# A minibinder for a Terrabacteria metal-binding protein

The target is a metal-binding protein from the Terrabacteria group, possibly a single domain of it.

Target sequence: MDLQTLIKDAKERFGFEEAGALNVEALEFLPEVRQMCAADRCRSFNRNWSCPPGCGTLEEISERVKPYTRGILVQSIGQLEDEFDVETMMETEHTQKARFAQLVEYVRSKEPDCIPMAAGACQVCKKCTYPDEPCRFPEKSIPSMEAYGLFVSKVCIQSGMKYNYGKNTIAYSSCILLK

Starting binder: MKYRLVELGQDQYLLIQFDDEGNPIDPAYYIVDESPKSFFDGSDSVEVDEETAKELIKKAKKDEDGSVVRLFQ

Modelled complex:
């Protein structure tokens, strides 16, 4: 799969406002970021197969990603009426999740061993089966970049993209690792 | 309350605040400026005192390129 064509398609076909090559060499899988997930601000920690600890240890994740040398970083950007425009923030997150699901399906059809990393916790099921039963849809359970221990703002800058698109904006970022 | 400044690259920084239990809390502050570069000693993360943090926060709120952000998405 040609990465430059995929980047073009992400913007033109899948609708992401920004897309670019992920700097895979610079990725750091940080225990500090996993510790911040444990603060449970999104209320999904230890309650969802896509979140720690259900998504695996950082050691397991970092070993799994070693053979991957390329990736794509994709962003949806919302324009807020003001800093309290929660409705637009939620709509932008939903848009990112919907676009990313389509992109992942497309990329997997060509590179089935790709590793997607989402924005936010999995929201496929109304109530997650974690921890009592196996995930109902393991192919749709995608841990977030933060669940992988990635500091998203730094990943964006290191990939030549922005994390902050100015006052009264919000950006949601996701990525797919490729061999 | 404690504060940590993280270097993101390209004169961009994230100021993170922590509660007394050591948990990071929202909001964080996005800083676009070259002046904090001298705070770092080869690490990309440094603890800053409250006086320094307040000055950085004031600048982030005033500067066109700075902003108040969520720590995580």
């Amino acid at each position: 799969m040609d990465l430059q064509t995929l980047i073009k398609d992400a913007k033109e076909r899948f609708g992401f406002e920004e897309a670019g090559a992920l700097n895979v060499e610079a990725l750091e899988f940080l225990p500090e970021v996993r510790q911040m997930c444990a603060a449970d601000r999104c209320r999904s920690f230890n309650r969802n197969w896509s979140c720690p600890p259900g998504c695996g240890t950082l050691e397991e994740i970092s070993e799994r990603v070693k053979p991957y040398t390329r990736g794509i970083l994709v962003q949806s950007i919302g324009q807020l009426e003001d800093e309290f425009d929660v409705e637009t923030m939620m709509e932008t997150e939903h848009t990112q999740k919907a676009r990313f699901a389509q992109l992942v399906e497309y990329v997997r059809s060509k590179e089935p061993d790709c590793i997607p990393m989402a924005a936010g916790a999995c929201q496929v099921c109304k109530k997650c089966t974690y921890p009592d039963e196996p995930c109902r849809f393991p192919e749709k359970s995608i841990p977030s970049m933060e669940a992988y221990g990635l500091f998203v703002s730094k990943v964006c800058i290191q990939s030549g993209m922005k994390y902050n698109y100015g006052k009264n904006t919000i950006a949601y970022s996701s990525c797919i690792l490729l061999k | 309350m404690k504060y940590r400044l993280v270097e993101l690259g390209q004169d961009q920084y994230l100021l993170i605040q922590f509660d007394d239990e050591g948990n990071p809390i929202d909001p964080a502050y996005y800083i676009v400026d070259e002046s904090p570069k001298s705070f770092f000693d080869g690490s990309d993360s440094v603890e800053v005192d409250e006086e320094t943090a307040k000055e950085l926060i004031k600048k982030a709120k005033k500067d066109e390129d700075g902003s108040v952000v969520r720590l995580f998405q």

Nothing here has been tested at the bench: the structures and all effects on binding are a model's predictions.

## The binder's tail and first strand

We begin with E64P, in the long loop that forms the binder's tail, and this change is predicted to be tolerated, with essentially no difference in standing. The original glutamate only grazes the target's K167, and the proline makes no lasting contact. Nearby, the backbone of binder K61 gains a hydrogen bond to K167. Farther off, binder N23 settles against target A39, while binder P24 loses its backbone hydrogen bond to target R41. These shifts seem to balance. The starting design stays as the parent, meaning the best design so far, on which each candidate is built.

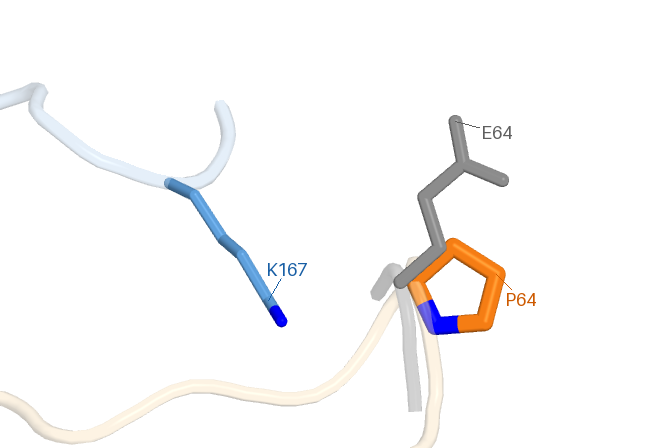
E64P beside the target's K167, with the old side chain in gray, the new one in orange and the target in blue. Each close-up shows one of several predicted models, with close polar atoms joined by dashes; only those that persist from model to model count as bonds in the text.

Next comes S67H together with Q73R, a pair predicted to be severely damaging. In the parent, binder S67 hydrogen-bonds to target N164. Q73, the binder's last residue, lies against the target's A119, V152, Y172 and S173, with hydrogen bonds from its backbone to E146 and to the backbone of S173. With both changes, the model cannot place the binder reliably. Arginine is longer than glutamine and charged, so it may not fit that site, but the histidine could also be responsible. We keep the parent.

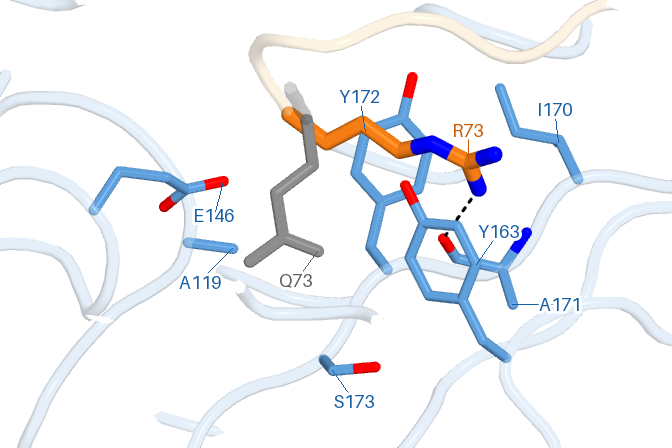
Q73R among the target's A119, E146, Y163, I170, A171, Y172 and S173.

The change L8Y, on the binder's first strand, is also predicted to be highly damaging. The leucine nestles among target F151 and the helix residues S153, K154 and I157, and with tyrosine there is no dependable binding arrangement. Since this is a single change, we can assign the loss to position 8. A likely reading is that the site takes a compact, flexible hydrocarbon but lacks room for a rigid aromatic ring. Leucine stays.

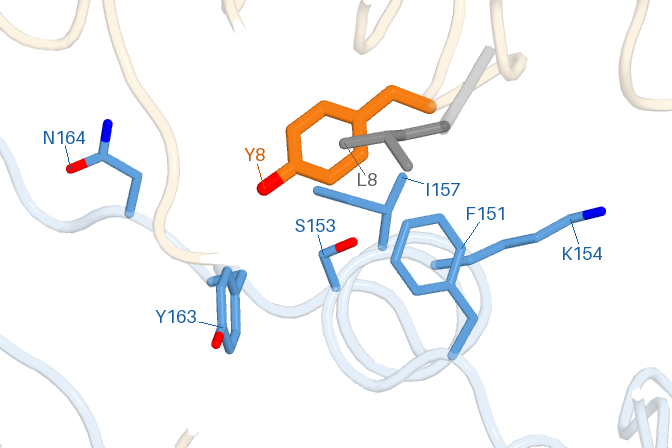
L8Y with the target's F151, S153, K154, I157, Y163 and N164.

Back at the tail, we combine F72K with Q73R, and the prediction is again one of severe damage. Binder F72 rests on the target's M36 and E146, right beside the site held by Q73. You might expect positive charges to suit a spot near a glutamate, yet the model finds no convincing complex. Perhaps charge cannot make up for lost nonpolar packing and a close polar fit. Q73R appears in both paired candidates so far, which makes it a suspect without isolating it. Neither change is kept.

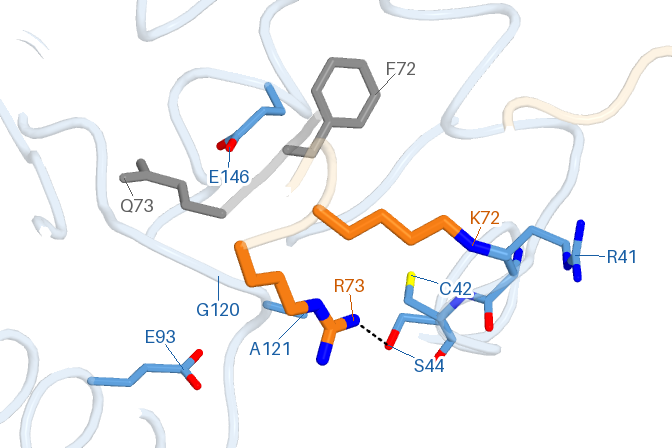
Q73R and F72K with the target's R41, C42, S44, E93, G120, A121 and E146.

A little earlier in the same tail we make R70P, which is predicted to be advantageous. The arginine only skims the target's M89 and Y163. The proline lies against target I170, and its backbone hydrogen-bonds to Y163. Around it the contacts reorganize: binder V69 meets Y163 as binder Y30 leaves it, and the backbone of G66 takes over hydrogen bonding to target N164 from D65 and S67. D65 now leans on target K167.

Proline restricts the backbone and offers a small nonpolar ring, so it plausibly holds the tail in a shape that suits this surface. This candidate becomes the parent.

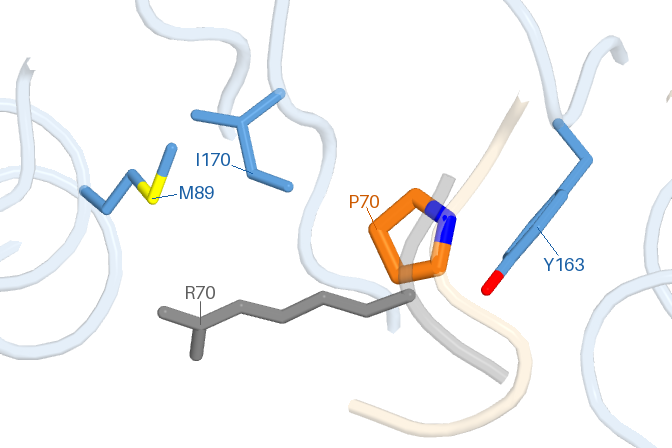
R70P next to the target's M89, Y163 and I170.

On that new parent, P24L with Q73M is predicted to be very damaging. Binder P24 sits in a loop against target M36, while Q73 keeps its hydrogen bonds to target E146 and S173. Once both are replaced, the binder has no well-defined placement. Methionine is close to glutamine in size but lacks its hydrogen-bonding amide, and leucine removes the proline's restraint on the loop. Either could matter, and both changes are dropped.

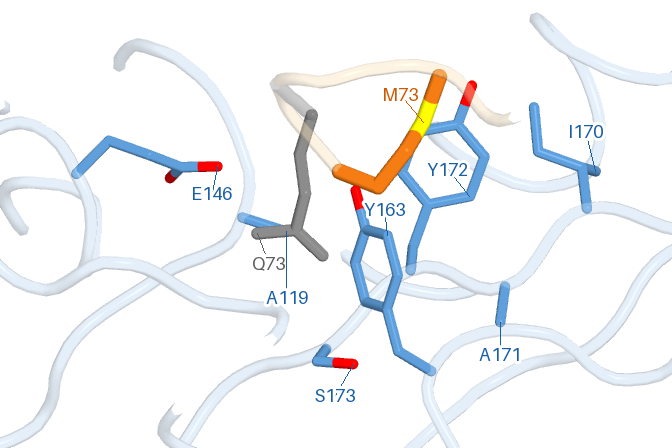
Q73M with the target's A119, E146, Y163, I170, A171, Y172 and S173.

Now E64P returns, this time alongside P70, and here it is predicted to be severely damaging. The glutamate has no lasting target contact, and the proline merely brushes target G166 and K167, so the direct contacts explain little. Elsewhere, binder D65 leaves K167, G66 loses its hydrogen bond to target N164, and L71 comes off target F151. New contacts from binder I16, Y30 and K61 evidently do not compensate.

One possibility is that a tail already restrained at position 70 cannot absorb another proline. The same change can fare very differently on different parents, and we keep E64.

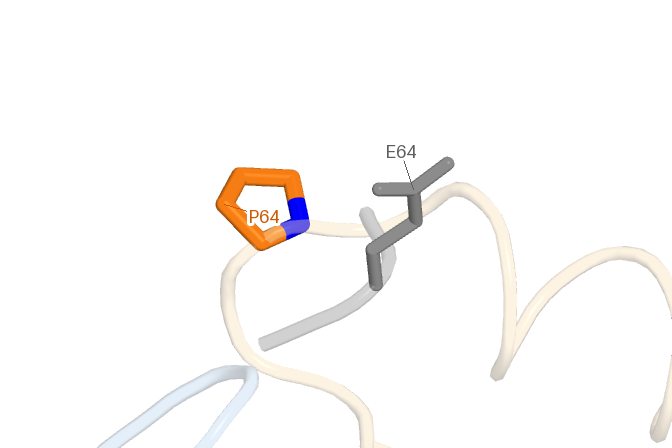
E64P, with the old binder laid onto the new pose and no target residue near enough to be drawn.

With Q73E we see a change at the last residue on its own, and the model predicts it to be strongly damaging. Glutamate has nearly the shape of glutamine, but it carries a negative charge and cannot donate a side-chain hydrogen bond. The parent's packing and hydrogen bonds around target E146, V152, Y172 and S173 disappear, leaving the new carboxylate near the target's E93 and E146. Repulsion is a reasonable explanation for this variant. The binder's D65, G66 and L71 also lose their contacts, and Q73 is retained.

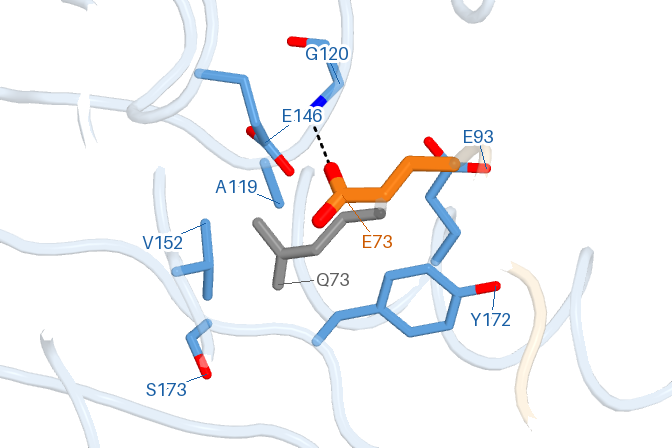
Q73E with the target's E93, A119, G120, E146, V152, Y172 and S173.

## Around the target's N164, I157 and R41

The following candidate carries Y30E, on the binder's third strand, and G66E, in the tail. Together they are predicted to be damaging. Position 30 exchanges aromatic packing on target N164 for a hydrogen bond to it. Position 66 keeps its backbone bond to N164 and adds contact with target K167, while binder Q12 gains target I157 and F72 loses target R41.

On paper these look like fair trades. Losing the tyrosine's broad surface or the glycine's flexibility may cost more than the new contacts return, though we cannot separate the two. The parent stands.

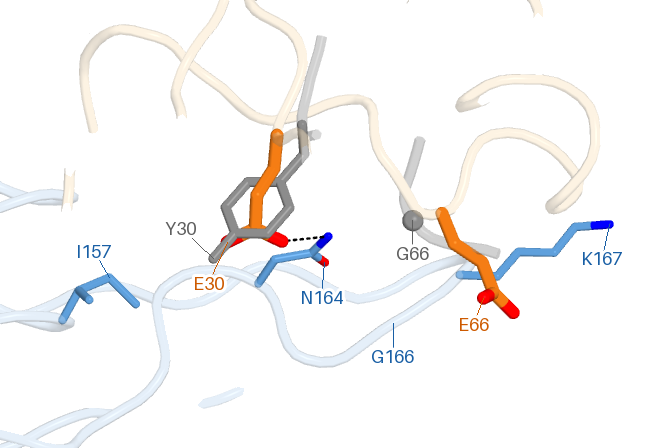
G66E and Y30E with the target's I157, N164, G166 and K167.

We then pair Q12H, on the binder's second strand, with F72I, and the result is predicted to be advantageous. The glutamine only just reaches target I157, whereas the histidine rests against it. At position 72, the phenylalanine's contacts with target M36 and R41 give way to isoleucine on M36 and E146. The backbone of binder L8 also gains a hydrogen bond to target Q158, although binder V6 slips off target F151.

A flat ring may cover I157 better, and a smaller nonpolar side chain may seat the tail more comfortably. The credit belongs to the pair, and both pass into the new parent.

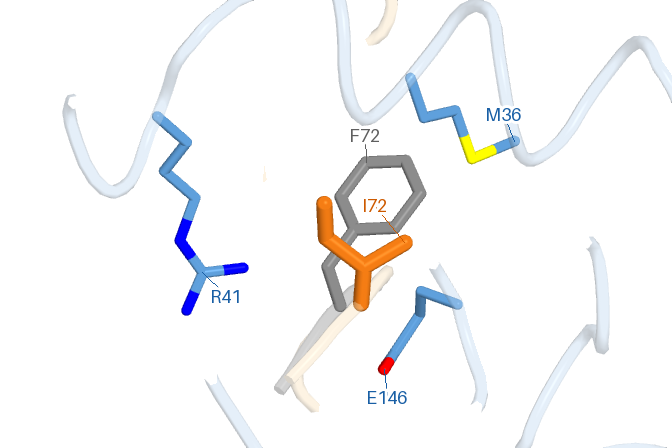
F72I beside the target's M36, R41 and E146.

Two binder loop changes, Q10N and D26P, make a candidate in which the combination is predicted to be damaging. Position 10 only grazes target I157 with either amide. D26, however, forms a salt bridge with target R41, and the proline has no lasting contact. Binder V6, P24 and Y30 gain packing, but the backbone hydrogen bonds from L8 to target Q158 and from P70 to target Y163 are lost. Removing the charge partner of R41 may contribute, though the pairing leaves that uncertain. We carry neither forward.

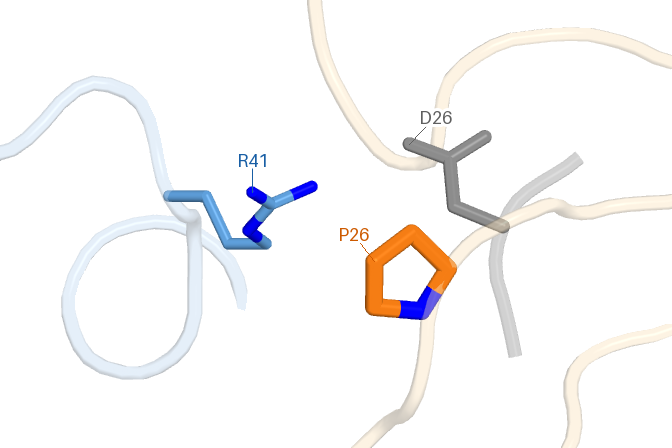
D26P near the target's R41.

## The F151 patch and the adjoining loops

For L14Y with Y30N, both on binder strands, the predicted effect is extremely damaging. In the parent, L14 lies on target F151 and Y30 on target N164. The candidate yields no trustworthy complex. Tyrosine may crowd the F151 patch, while asparagine removes much of the packing surface at position 30. Strand changes can also disturb a small binder's own fold. Both replacements of Y30 so far came with another change, so its importance remains an inference. The parent is unchanged.

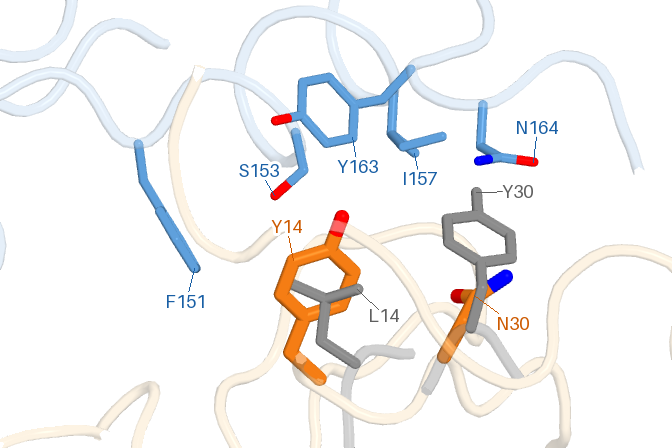
L14Y and Y30N with the target's F151, S153, I157, Y163 and N164.

E64D with I72T makes two modest-looking changes in the tail, and they are predicted to be badly damaging. Position 64 goes from a glancing contact with target K167 to nothing steady. Threonine at 72 still touches target M36 and E146, but binder Q73 loses its packing on target S173, and L8 loses its hydrogen bond to target Q158.

Threonine branches like isoleucine but is smaller and more polar, so it may be a poorer partner for methionine. The contacts do not fully explain so large a drop, and E64D could share the blame. Both are discarded.

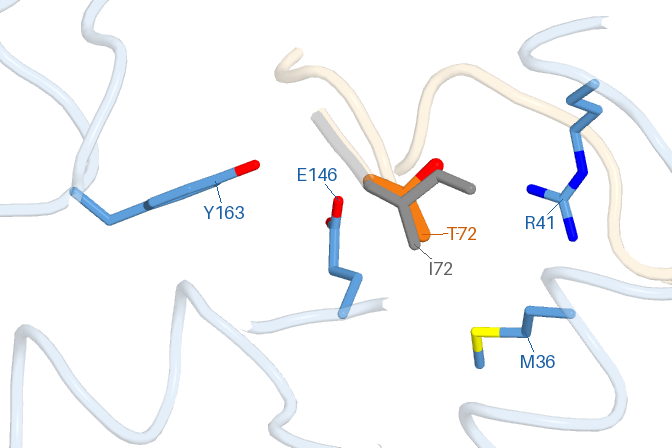
I72T with the target's M36, R41, E146 and Y163.

Another conservative pair, L14I and D65E, is predicted to be advantageous. Isoleucine keeps the leucine's contact with target F151 and also reaches S153, and binder V6 returns to F151. In the tail, D65 only skims target G166 and K167, whereas E65 forms a backbone-to-backbone hydrogen bond with K167.

Notice that this bond does not involve the carboxylate, so the longer side chain may act indirectly, by letting the loop settle differently. Isoleucine, for its part, generally suits a strand and stays compact and nonpolar. We cannot divide the benefit between them, and this candidate becomes the parent.

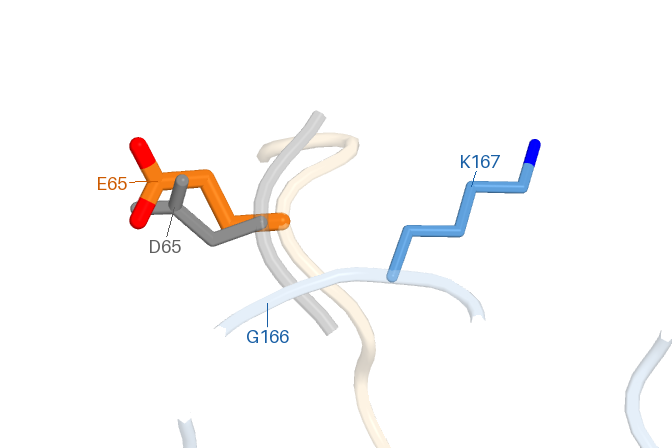
D65E beside the target's G166 and K167.

In the tail again, S67G is predicted to be tolerated, leaving the design about level with its parent. The serine hydrogen-bonded to target N164 in the starting design, but here it has no lasting contact to lose. Glycine just brushes N164, and the backbone of binder E65 gains a hydrogen bond to that residue. This side chain seems to matter little in the present arrangement. With no clear gain, we keep the serine.

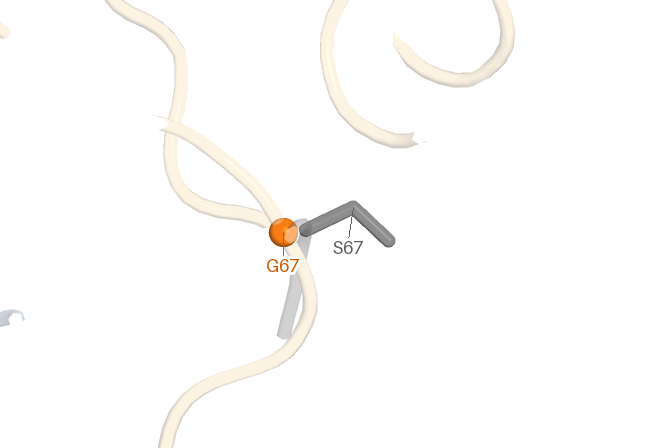
S67G, with no target residue close enough to be drawn.

On the first strand, L8F with G9S is predicted to do severe damage. Binder L8 contacts the target's F151, S153, K154 and I157 and hydrogen-bonds through its backbone to Q158, while G9 lightly touches I157 and Q158. After the changes, no reliable placement emerges. The result echoes L8Y and suggests that the aromatic ring itself is the difficulty, since phenylalanine has no hydroxyl. Adding a side chain at position 9 could also interfere. The parent is retained.

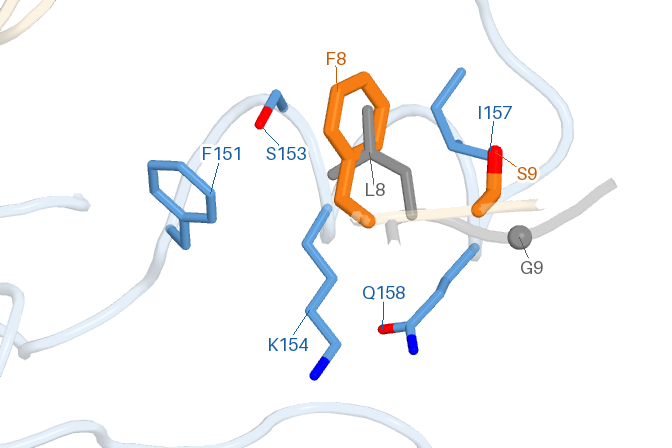
L8F and G9S with the target's F151, S153, K154, I157 and Q158.

We also see D26P by itself, and on this parent it is predicted to be severely damaging. Both aspartate and proline rest against target R41 here, so a lost salt bridge cannot be the general explanation. The losses are farther away: binder V6 leaves target F151, I14 leaves S153, and L8 loses its hydrogen bond to Q158. Binder P24 gains target M36, and the backbones of A60 and K61 reach target K167. Proline may reshape the loop and shift the strands on the target, which would fit the loss of the Q158 bond in both D26P candidates. D26 stays.

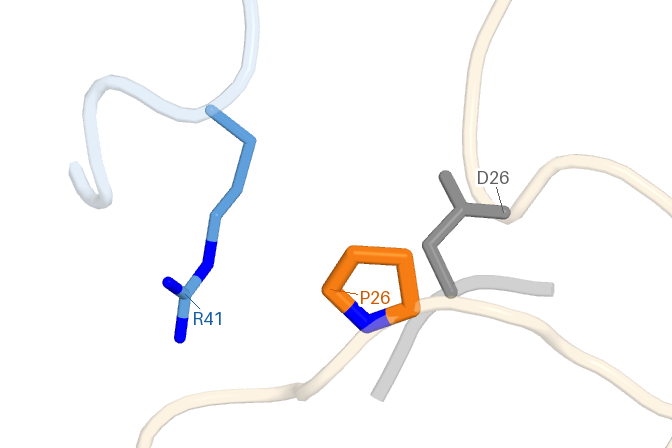
D26P against the target's R41.

## The interface as a whole

The best design carries Q12H, L14I, D65E, R70P and F72I, and as a predicted binder it ranks far above the start, with a confidently modelled interface.

Final binder: MKYRLVELGQDHYILIQFDDEGNPIDPAYYIVDESPKSFFDGSDSVEVDEETAKELIKKAKKDEEGSVVPLIQ

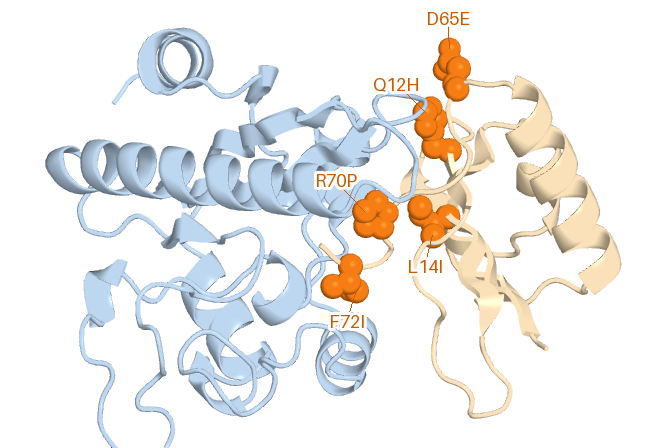
The whole final complex, with the target in pale blue, the binder in pale orange and the side chains that differ from the start as orange spheres.

So what does this target want? Around its F151, S153 and I157, the predictions favor compact nonpolar side chains: binder V6, L8 and I14, with H12 resting on I157. Leucine at position 8 is especially well supported, and every candidate with an aromatic ring at 8 or 14 fares badly.

Along the target's Y163, N164, K167 and I170, they favor a tail that makes backbone hydrogen bonds through E65, G66 and P70, with V69 and Y30 providing packing. The proline at 70 is the one gain traced to a single change. At the tip, they favor nonpolar L71 and I72 against target M36, followed by the neutral amide of Q73 among target E146, V152, Y172 and S173.

The predictions argue against replacing Q73, most directly with an acid, and, less certainly, against polar or charged residues at 72 and small polar ones at 30. They also favor keeping D26 beside target R41, and avoiding proline at 26, or at 64 once P70 is in place.